# Mutations across a minibinder interface on a DUF1894 domain-containing protein

The target is a DUF1894 domain-containing protein.

Target sequence: MAEPSFTIPVRPTRTYPYSGGVEYEGETLFRLVPDAERSNDDLADLVETVLAAGPYRYGDFLNLPMALYLVRDEETHDVFRVSIRSGCIRFHVLPETDSEGLRAMYERIDDRTDVDWQVECETSEQ

Starting binder sequence: SISKEIKELEIDVFNVSKESLIDAVPEIIKDSFGVPGSVLKIKIEKKEKNIYRVTVIAIKKDKNGKIIKESTFILIFTLHKKQ

This is the structural model for those sequences.
Amino acid sequence: MAEPSFTIPVRPTRTYPYSGGVEYEGETLFRLVPDAERSNDDLADLVETVLAAGPYRYGDFLNLPMALYLVRDEETHDVFRVSIRSGCIRFHVLPETDSEGLRAMYERIDDRTDVDWQVECETSEQ
Amino acid sequence: SISKEIKELEIDVFNVSKESLIDAVPEIIKDSFGVPGSVLKIKIEKKEKNIYRVTVIAIKKDKNGKIIKESTFILIFTLHKKQ
Repeated sequence: MAEPSFTIPVRPTRTYPYSGGVEYEGETLFRLVPDAERSNDDLADLVETVLAAGPYRYGDFLNLPMALYLVRDEETHDVFRVSIRSGCIRFHVLPETDSEGLRAMYERIDDRTDVDWQVECETSEQ
Repeated sequence: SISKEIKELEIDVFNVSKESLIDAVPEIIKDSFGVPGSVLKIKIEKKEKNIYRVTVIAIKKDKNGKIIKESTFILIFTLHKKQ
């Protein structure tokens, strides 16, 4: 039985092509799709419970159409984004994100529920 | 043709440093304005002690590298301390 590996196929880039500018290109994310329908509020509660109980520091952003957290795993030193939209939890890869941090959070989410998760990777790469 | 739009969004942020704001910009732009797959040019400007104005130019290019769409977004972040 295959477990999600969270292998990152393509990383977004953050570059500094000239003084005073930052360029950001690309997107890689993992969608955690529950096998039974869950509301965005229920998923947000689940994610916040995991963030509060685990080795995480996190910040959140308000007044957006989705729940959005910037997460630092204090054990792995990984940084990534977590968001909730359309009944799915999404892990967003930053240029420095490591698969270990994503897998660790997934495992903590999976351990707190009897939901079977399908993990799908999406990229904007052509 | 090139389409130019200026859209503005005000965002309250908790426990995020000014240095980390850039890492949230791509998702905010995609999910709030629907501009996936664009190259983002991002500039951060301090307005007040805890208020930052982030100008984002989203550029869509065709396969030959020609700009086919350019949009400008203004994100106003108000940074709050908790804990």

Every structure and every outcome below is a model's computed view of the interface, not something measured in a laboratory.

## Around the target's F61

The first candidate combines K41R, on the binder's strand 2, with F77I, on its strand 4. It comes out behind in the prediction, and the starting binder remains the working design. Binder K41 packs against target E23; R41 keeps that contact and adds a salt bridge to it. F77 packs against target F61, whereas I77 has no steady contact with the target. Binder V16, E27 and I28 pick up contacts with target L70, R81 and F61, evidently without making up the difference. Losing an aromatic contact with F61 may be the cost, but the two mutations are not separated here.

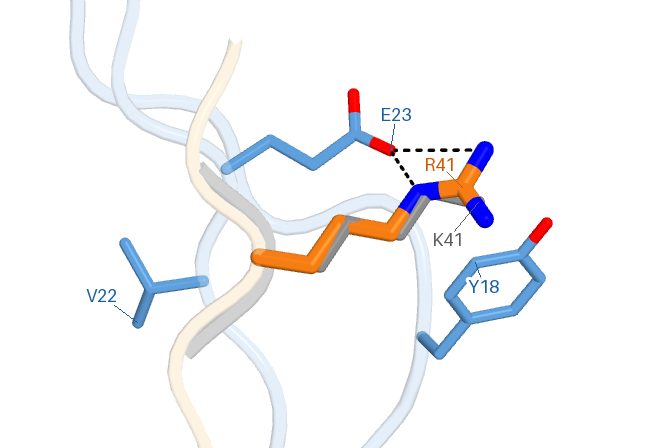
Close-up of K41R near target Y18, V22 and E23, with the old side chain gray, the new one orange and the target's residues blue. In every panel, a dashed line is a polar contact in that particular model; the description keeps to bonds found in a majority of the models.

The next candidate carries P26F, in the binder's helix 1. It is predicted to destabilize the complex by a large margin and is not carried forward. In the working design, P26 packs against target Y24. With F26 the model cannot place the binder confidently, so there are no new contacts to interpret. Phenylalanine is much bulkier than proline, and the space beside Y24 may not accommodate it.

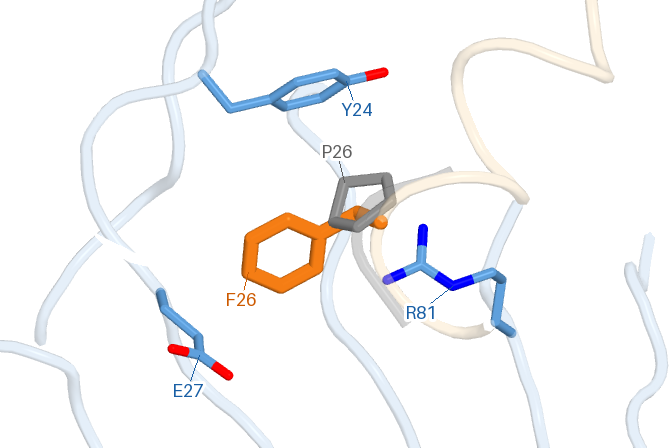
Close-up of P26F, with target Y24, E27 and R81 drawn.

I11F on strand 1 and A24R on helix 1 are tried together. The pair is predicted to be strongly deleterious, and the working design is kept. I11 packs against target F61 and L64, and A24 also rests against F61. Once both are replaced, no reliable placement of the binder emerges. A long, charged arginine seems a poor substitute for a small alanine facing an aromatic residue, though I11F could be equally responsible.

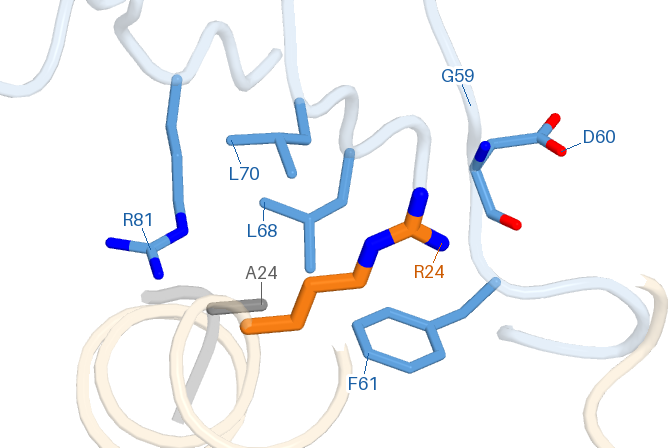
Close-up of A24R, with target G59, D60, F61, L68, L70 and R81 drawn.

F77D returns to strand 4, this time as a single mutation. A large predicted loss follows, so the working design does not change. F77 packs against target F61; D77 makes no steady contact with the target. Elsewhere, binder D23 gains an H-bond to Y24, E27 packs against R81 and I28 reaches F61, yet the candidate still falls far behind. The likely reason is that a small, charged aspartate cannot replace a nonpolar aromatic contact with F61.

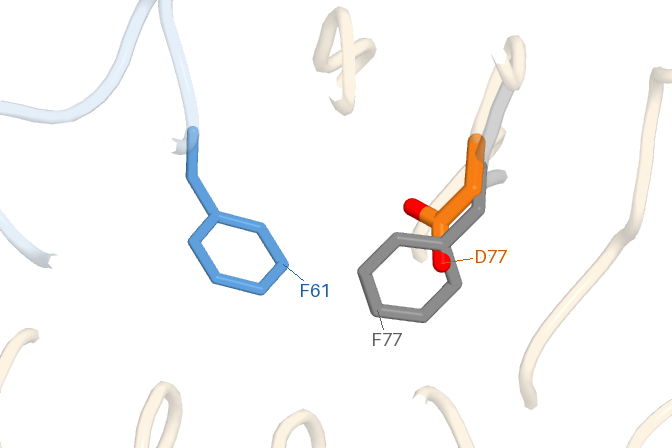
Close-up of F77D, with target F61 drawn.

## Helix 1 and the start of strand 1

Two helix 1 mutations, A24I and K30R, make up the next candidate. Together they are predicted to weaken binding, and the working design stands. I24 has more contacts than A24 did, touching target L68 and R81 as well as F61. K30 both packs against target E27 and forms a salt bridge with it; R30 keeps the packing and gains an H-bond to the backbone of target G26, but the salt bridge is gone. Binder E27 now packs against L68, while I28 loses L68 and F77 loses F61. The missing charge pair may contribute, but the loss cannot be assigned to either mutation.

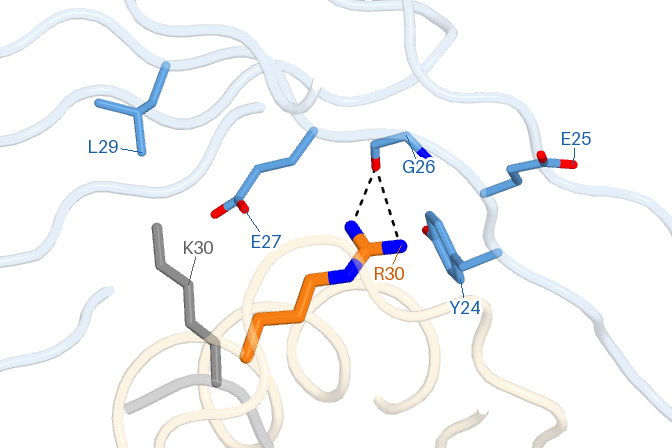
Close-up of K30R, with target Y24, E25, G26, E27 and L29 drawn.

E10A sits on the binder's strand 1. This candidate is behind the working design in the prediction and is dropped. E10 only grazes target N63, and A10 has no steady contact at all, so the site itself explains little. The binder's placement shifts, however: I11 loses F61 and L64, and D12 loses its backbone H-bond with L62. In exchange, binder E19 packs against R14, and D23 H-bonds to Y24 through both its backbone and its side chain. The loss more plausibly reflects the disrupted strand than any direct role for E10.

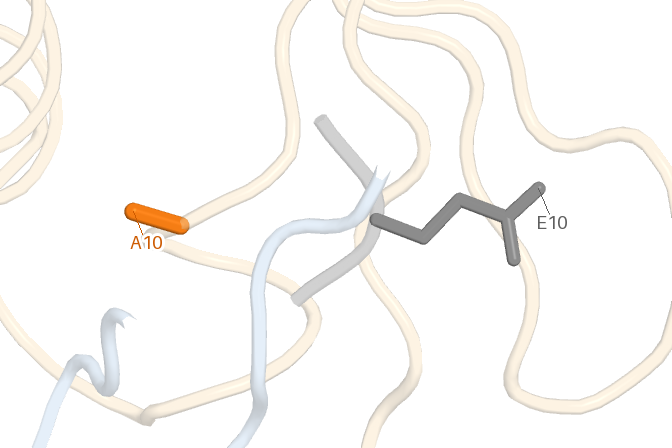
Close-up of E10A, with the old binder laid onto the new pose; no target residue is close enough to be drawn.

## The two binder strands and the nearby loop

D12L on strand 1 is joined by K43R on strand 2. The candidate comes out ahead in the prediction and becomes the working design. The backbone H-bond between binder residue 12 and target L62 is present before and after. What changes there is the side chain, from charged aspartate to nonpolar leucine, which may sit more comfortably near L62. K43 lies loosely by target G20, while R43 packs against G21. Because the mutations arrive together, neither can claim the gain.

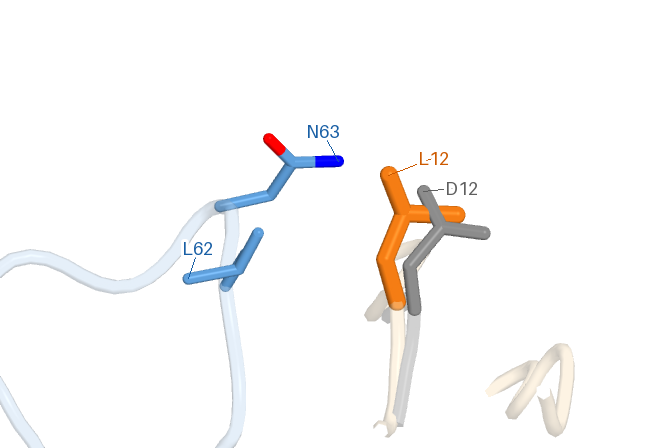
Close-up of D12L, with target L62 and N63 drawn.

F14K also falls on strand 1. It is predicted to be strongly deleterious, and the working design remains in place. K14 preserves both the backbone H-bond with target D60 and the packing against L62, so the listed contacts at this position hardly differ. Farther away, binder E27 loses its H-bond to target S83 and lies near target E27, placing two negative charges close together. A plausible reason for the loss is that a charged lysine suits nonpolar L62 less well than phenylalanine does; the acidic D60 nearby does not compensate.

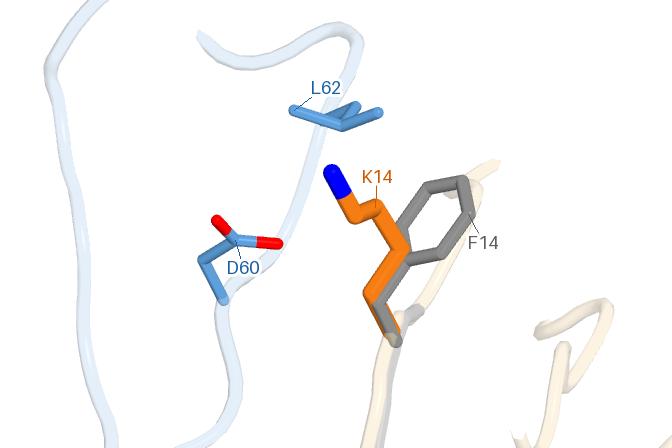
Close-up of F14K, with target D60 and L62 drawn.

The following candidate pairs V39N, on strand 2, with K82P, in the loop near the binder's end. The prediction shows a large loss, and neither mutation is retained. V39 packs against target E25; N39 has a backbone H-bond with Y24 instead. K82 comes loosely near target D60, whereas P82 has no steady contact. Lost packing at one site and a lost positive charge near D60 at the other could both matter, and the candidate does not distinguish them.

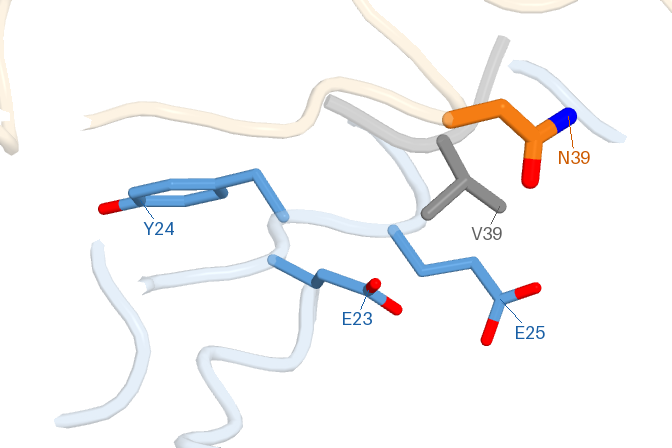
Close-up of V39N, with target E23, Y24 and E25 drawn.

I42N on strand 2 is combined with K82R in the loop. This candidate is predicted to destabilize the complex severely, leaving the working design as it was. I42 has a backbone H-bond with target V22. N42 instead uses its side chain to H-bond to the backbone of target G20, and the binder adopts a different placement. There, R82 packs against target R57, bringing two positive charges together. Polar asparagine may fit poorly where isoleucine sat, but the changed placement and the second mutation leave that uncertain.

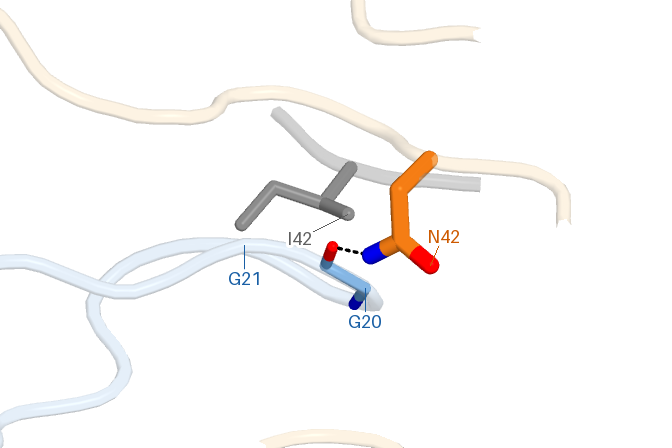
Close-up of I42N, with the old binder laid onto the new pose and target G20 and G21 drawn.

L12A tests the recently introduced leucine on strand 1. It falls far behind in the prediction, and L12 stays. The backbone H-bond with target L62 survives, so that link alone does not secure the result. Binder E27 packs against target R81 but also lies close to target E27, another negative charge. Alanine's much smaller nonpolar side chain is the likeliest weakness. The comparison favors leucine over alanine, but does not show how much D12L contributed earlier.

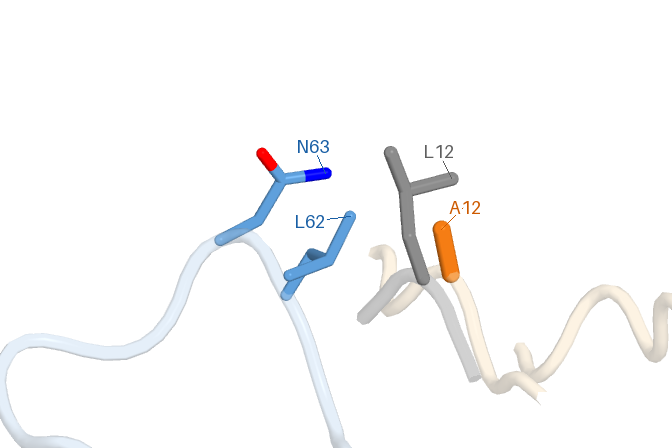
Close-up of L12A, with target L62 and N63 drawn.

## Helix 1, the N15 loop and strand 2

I22G lies on helix 1. A large predicted loss results, and the mutation is not adopted. I22 packs against target V22, a contact between two nonpolar side chains. G22 has no side chain to offer in its place and makes no steady contact, and the whole binder is placed differently. The missing nonpolar contact is a reasonable explanation.

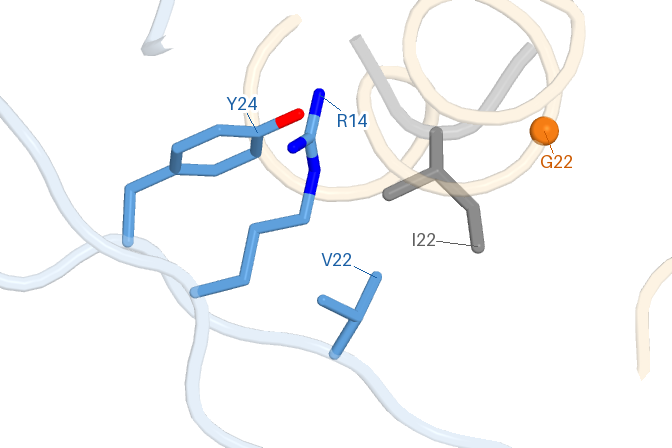
Close-up of I22G, with target R14, V22 and Y24 drawn.

N15K changes the loop after strand 1. It is predicted to weaken binding greatly, and the working design is unchanged. N15 has only slight contact with target Y58 and G59; K15 has no steady contact, and the binder settles in a different placement. Such small local contacts do not explain so large an effect.

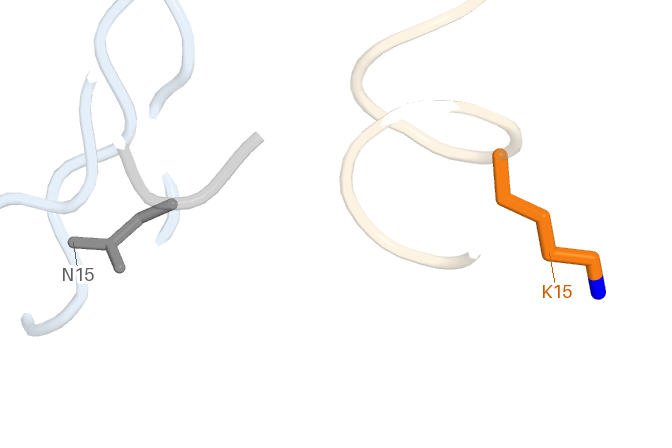
Close-up of N15K, with the old binder laid onto the new pose; no target residue is close enough to be drawn.

V39G and R43K bring the next candidate back to strand 2. The pair is predicted to be deleterious, so V39 and R43 are retained. G39 forms a backbone H-bond with target Y24 but gives up the packing of V39 against E25, as N39 did. K43 returns to a loose position by G20 and loses contact with G21. Binder I42 gains packing against V22 and Y24. The absent side chain at 39 may be costly, although R43K could share the blame.

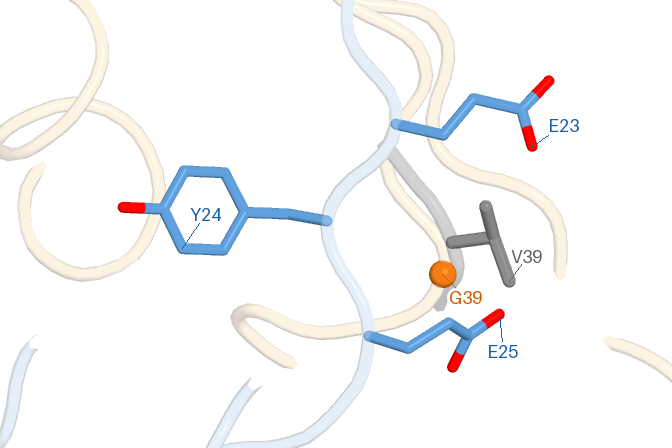
Close-up of V39G, with target E23, Y24 and E25 drawn.

L9I on strand 1 accompanies L40I on strand 2. This candidate comes out far behind in the prediction and goes no further. L9 lies loosely near target N63 and L64, and I9 loses even that. I40 keeps the backbone H-bond of L40 with target Y24. Binder I42 gains V22 and E27 gains L68, but E27 loses its salt bridge with R81 and its H-bond to S83, and moves near target E27. That weaker charge pairing may account for part of the loss; why two such similar replacements would cause it is not clear from the contacts.

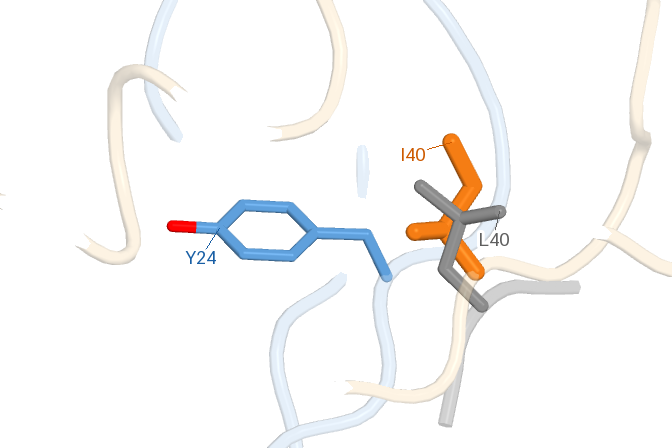
Close-up of L40I, with target Y24 drawn.

## The loops and the charged face of helix 1

N15L gives the same loop position a nonpolar side chain. The complex is predicted to be less stable, and N15 is kept. L15 only approaches target R57, and the binder shifts. I11 loses F61 and L64, and L12 loses its backbone H-bond with L62. New contacts form as binder L21 and L75 pack against F61 and I76 makes a backbone H-bond with L62. Neither a charged nor a nonpolar replacement for N15 has fared well, but its own slight contacts do not say why.

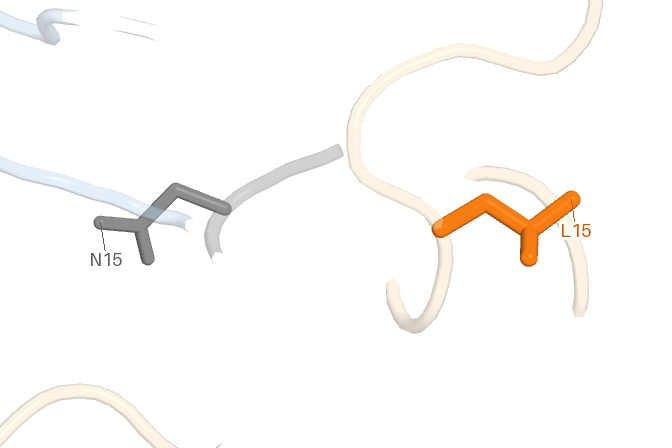
Close-up of N15L, with the old binder laid onto the new pose; no target residue is close enough to be drawn.

K82R is now made alone in the loop near the binder's end. It is predicted to strengthen binding and is carried into the working design. K82 sits loosely by target D60, while R82 forms a salt bridge with it. Both side chains are positive, but the arginine is larger and appears better able to engage the acidic D60. This also clarifies the candidate that joined K82R to I42N: its loss probably came from I42N, or from the combination, rather than from K82R itself.

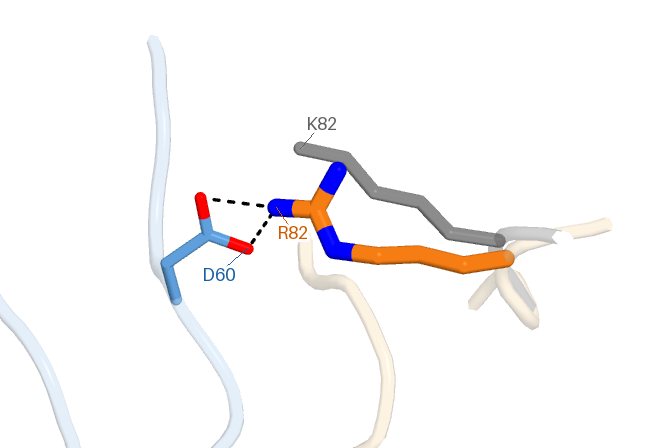
Close-up of K82R, with target D60 drawn.

V16I, in the loop after strand 1, is paired with E27Q on helix 1. The candidate is predicted to be worse than the working design, which therefore stands. I16 keeps the contacts of V16 with target G59 and F61 and adds D60 and L70. Q27 keeps its packing and H-bond with target H92, but loses the salt bridges with R81 and R90, the H-bond to S83 and the packing against M66. L12 gains L62 and I28 gains F61. Removing a negative charge that faces two arginines is the likelier cost, though the mutations were not tested apart.

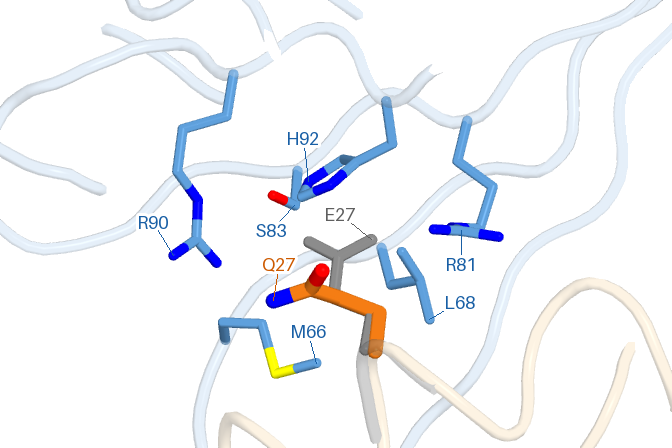
Close-up of E27Q, with target M66, L68, R81, S83, R90 and H92 drawn.

## The final design

The best design overall is the one reached with K82R. It differs from the starting binder by D12L, K43R and K82R, and is predicted to bind far better than that start.

Final binder sequence: SISKEIKELEILVFNVSKESLIDAVPEIIKDSFGVPGSVLKIRIEKKEKNIYRVTVIAIKKDKNGKIIKESTFILIFTLHKRQ

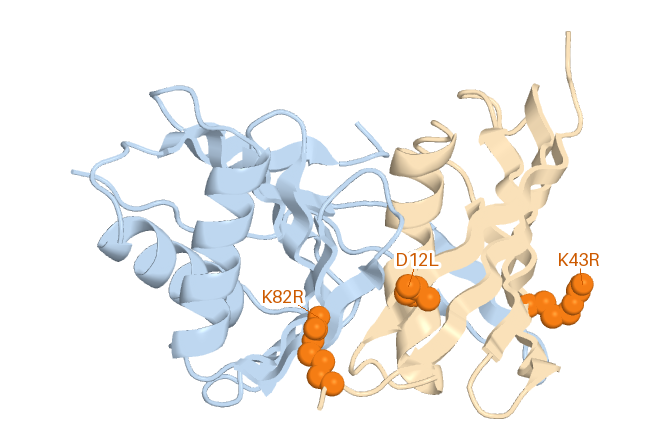
The whole final complex, with the target pale blue, the binder pale orange and the side chains that differ from the start shown as orange spheres.

## What this target wants from a binder

The predictions favor a nonpolar surface around target F61, L62 and L64. At binder position 77, phenylalanine is preferred: aspartate alone brings a large predicted loss, and isoleucine fares worse in a pair. F14 should stay aromatic rather than become lysine, and L12 should keep its size rather than shrink to alanine. I22 is best left as a nonpolar side chain facing target V22.

Charge works where it meets its opposite. R82 suits target D60, as the single K82R mutation shows. E27 facing R81 and R90, and K30 facing target E27, look worth keeping, though their replacements were tested only alongside other mutations. The same caution applies to V39 beside target E25, where asparagine and glycine both appeared in losing pairs, and to R43 near G21.

Bulk needs care on helix 1. P26 does not tolerate phenylalanine in the prediction, and larger residues at A24 appear only in candidates that lose, even when isoleucine adds contacts. N15 and E10 are also best left alone, despite touching the target only lightly; replacing them moves the binder. More contacts or an intact backbone H-bond are therefore not enough to judge a mutation: the side chain must also suit its neighbors and leave the rest of the interface in place.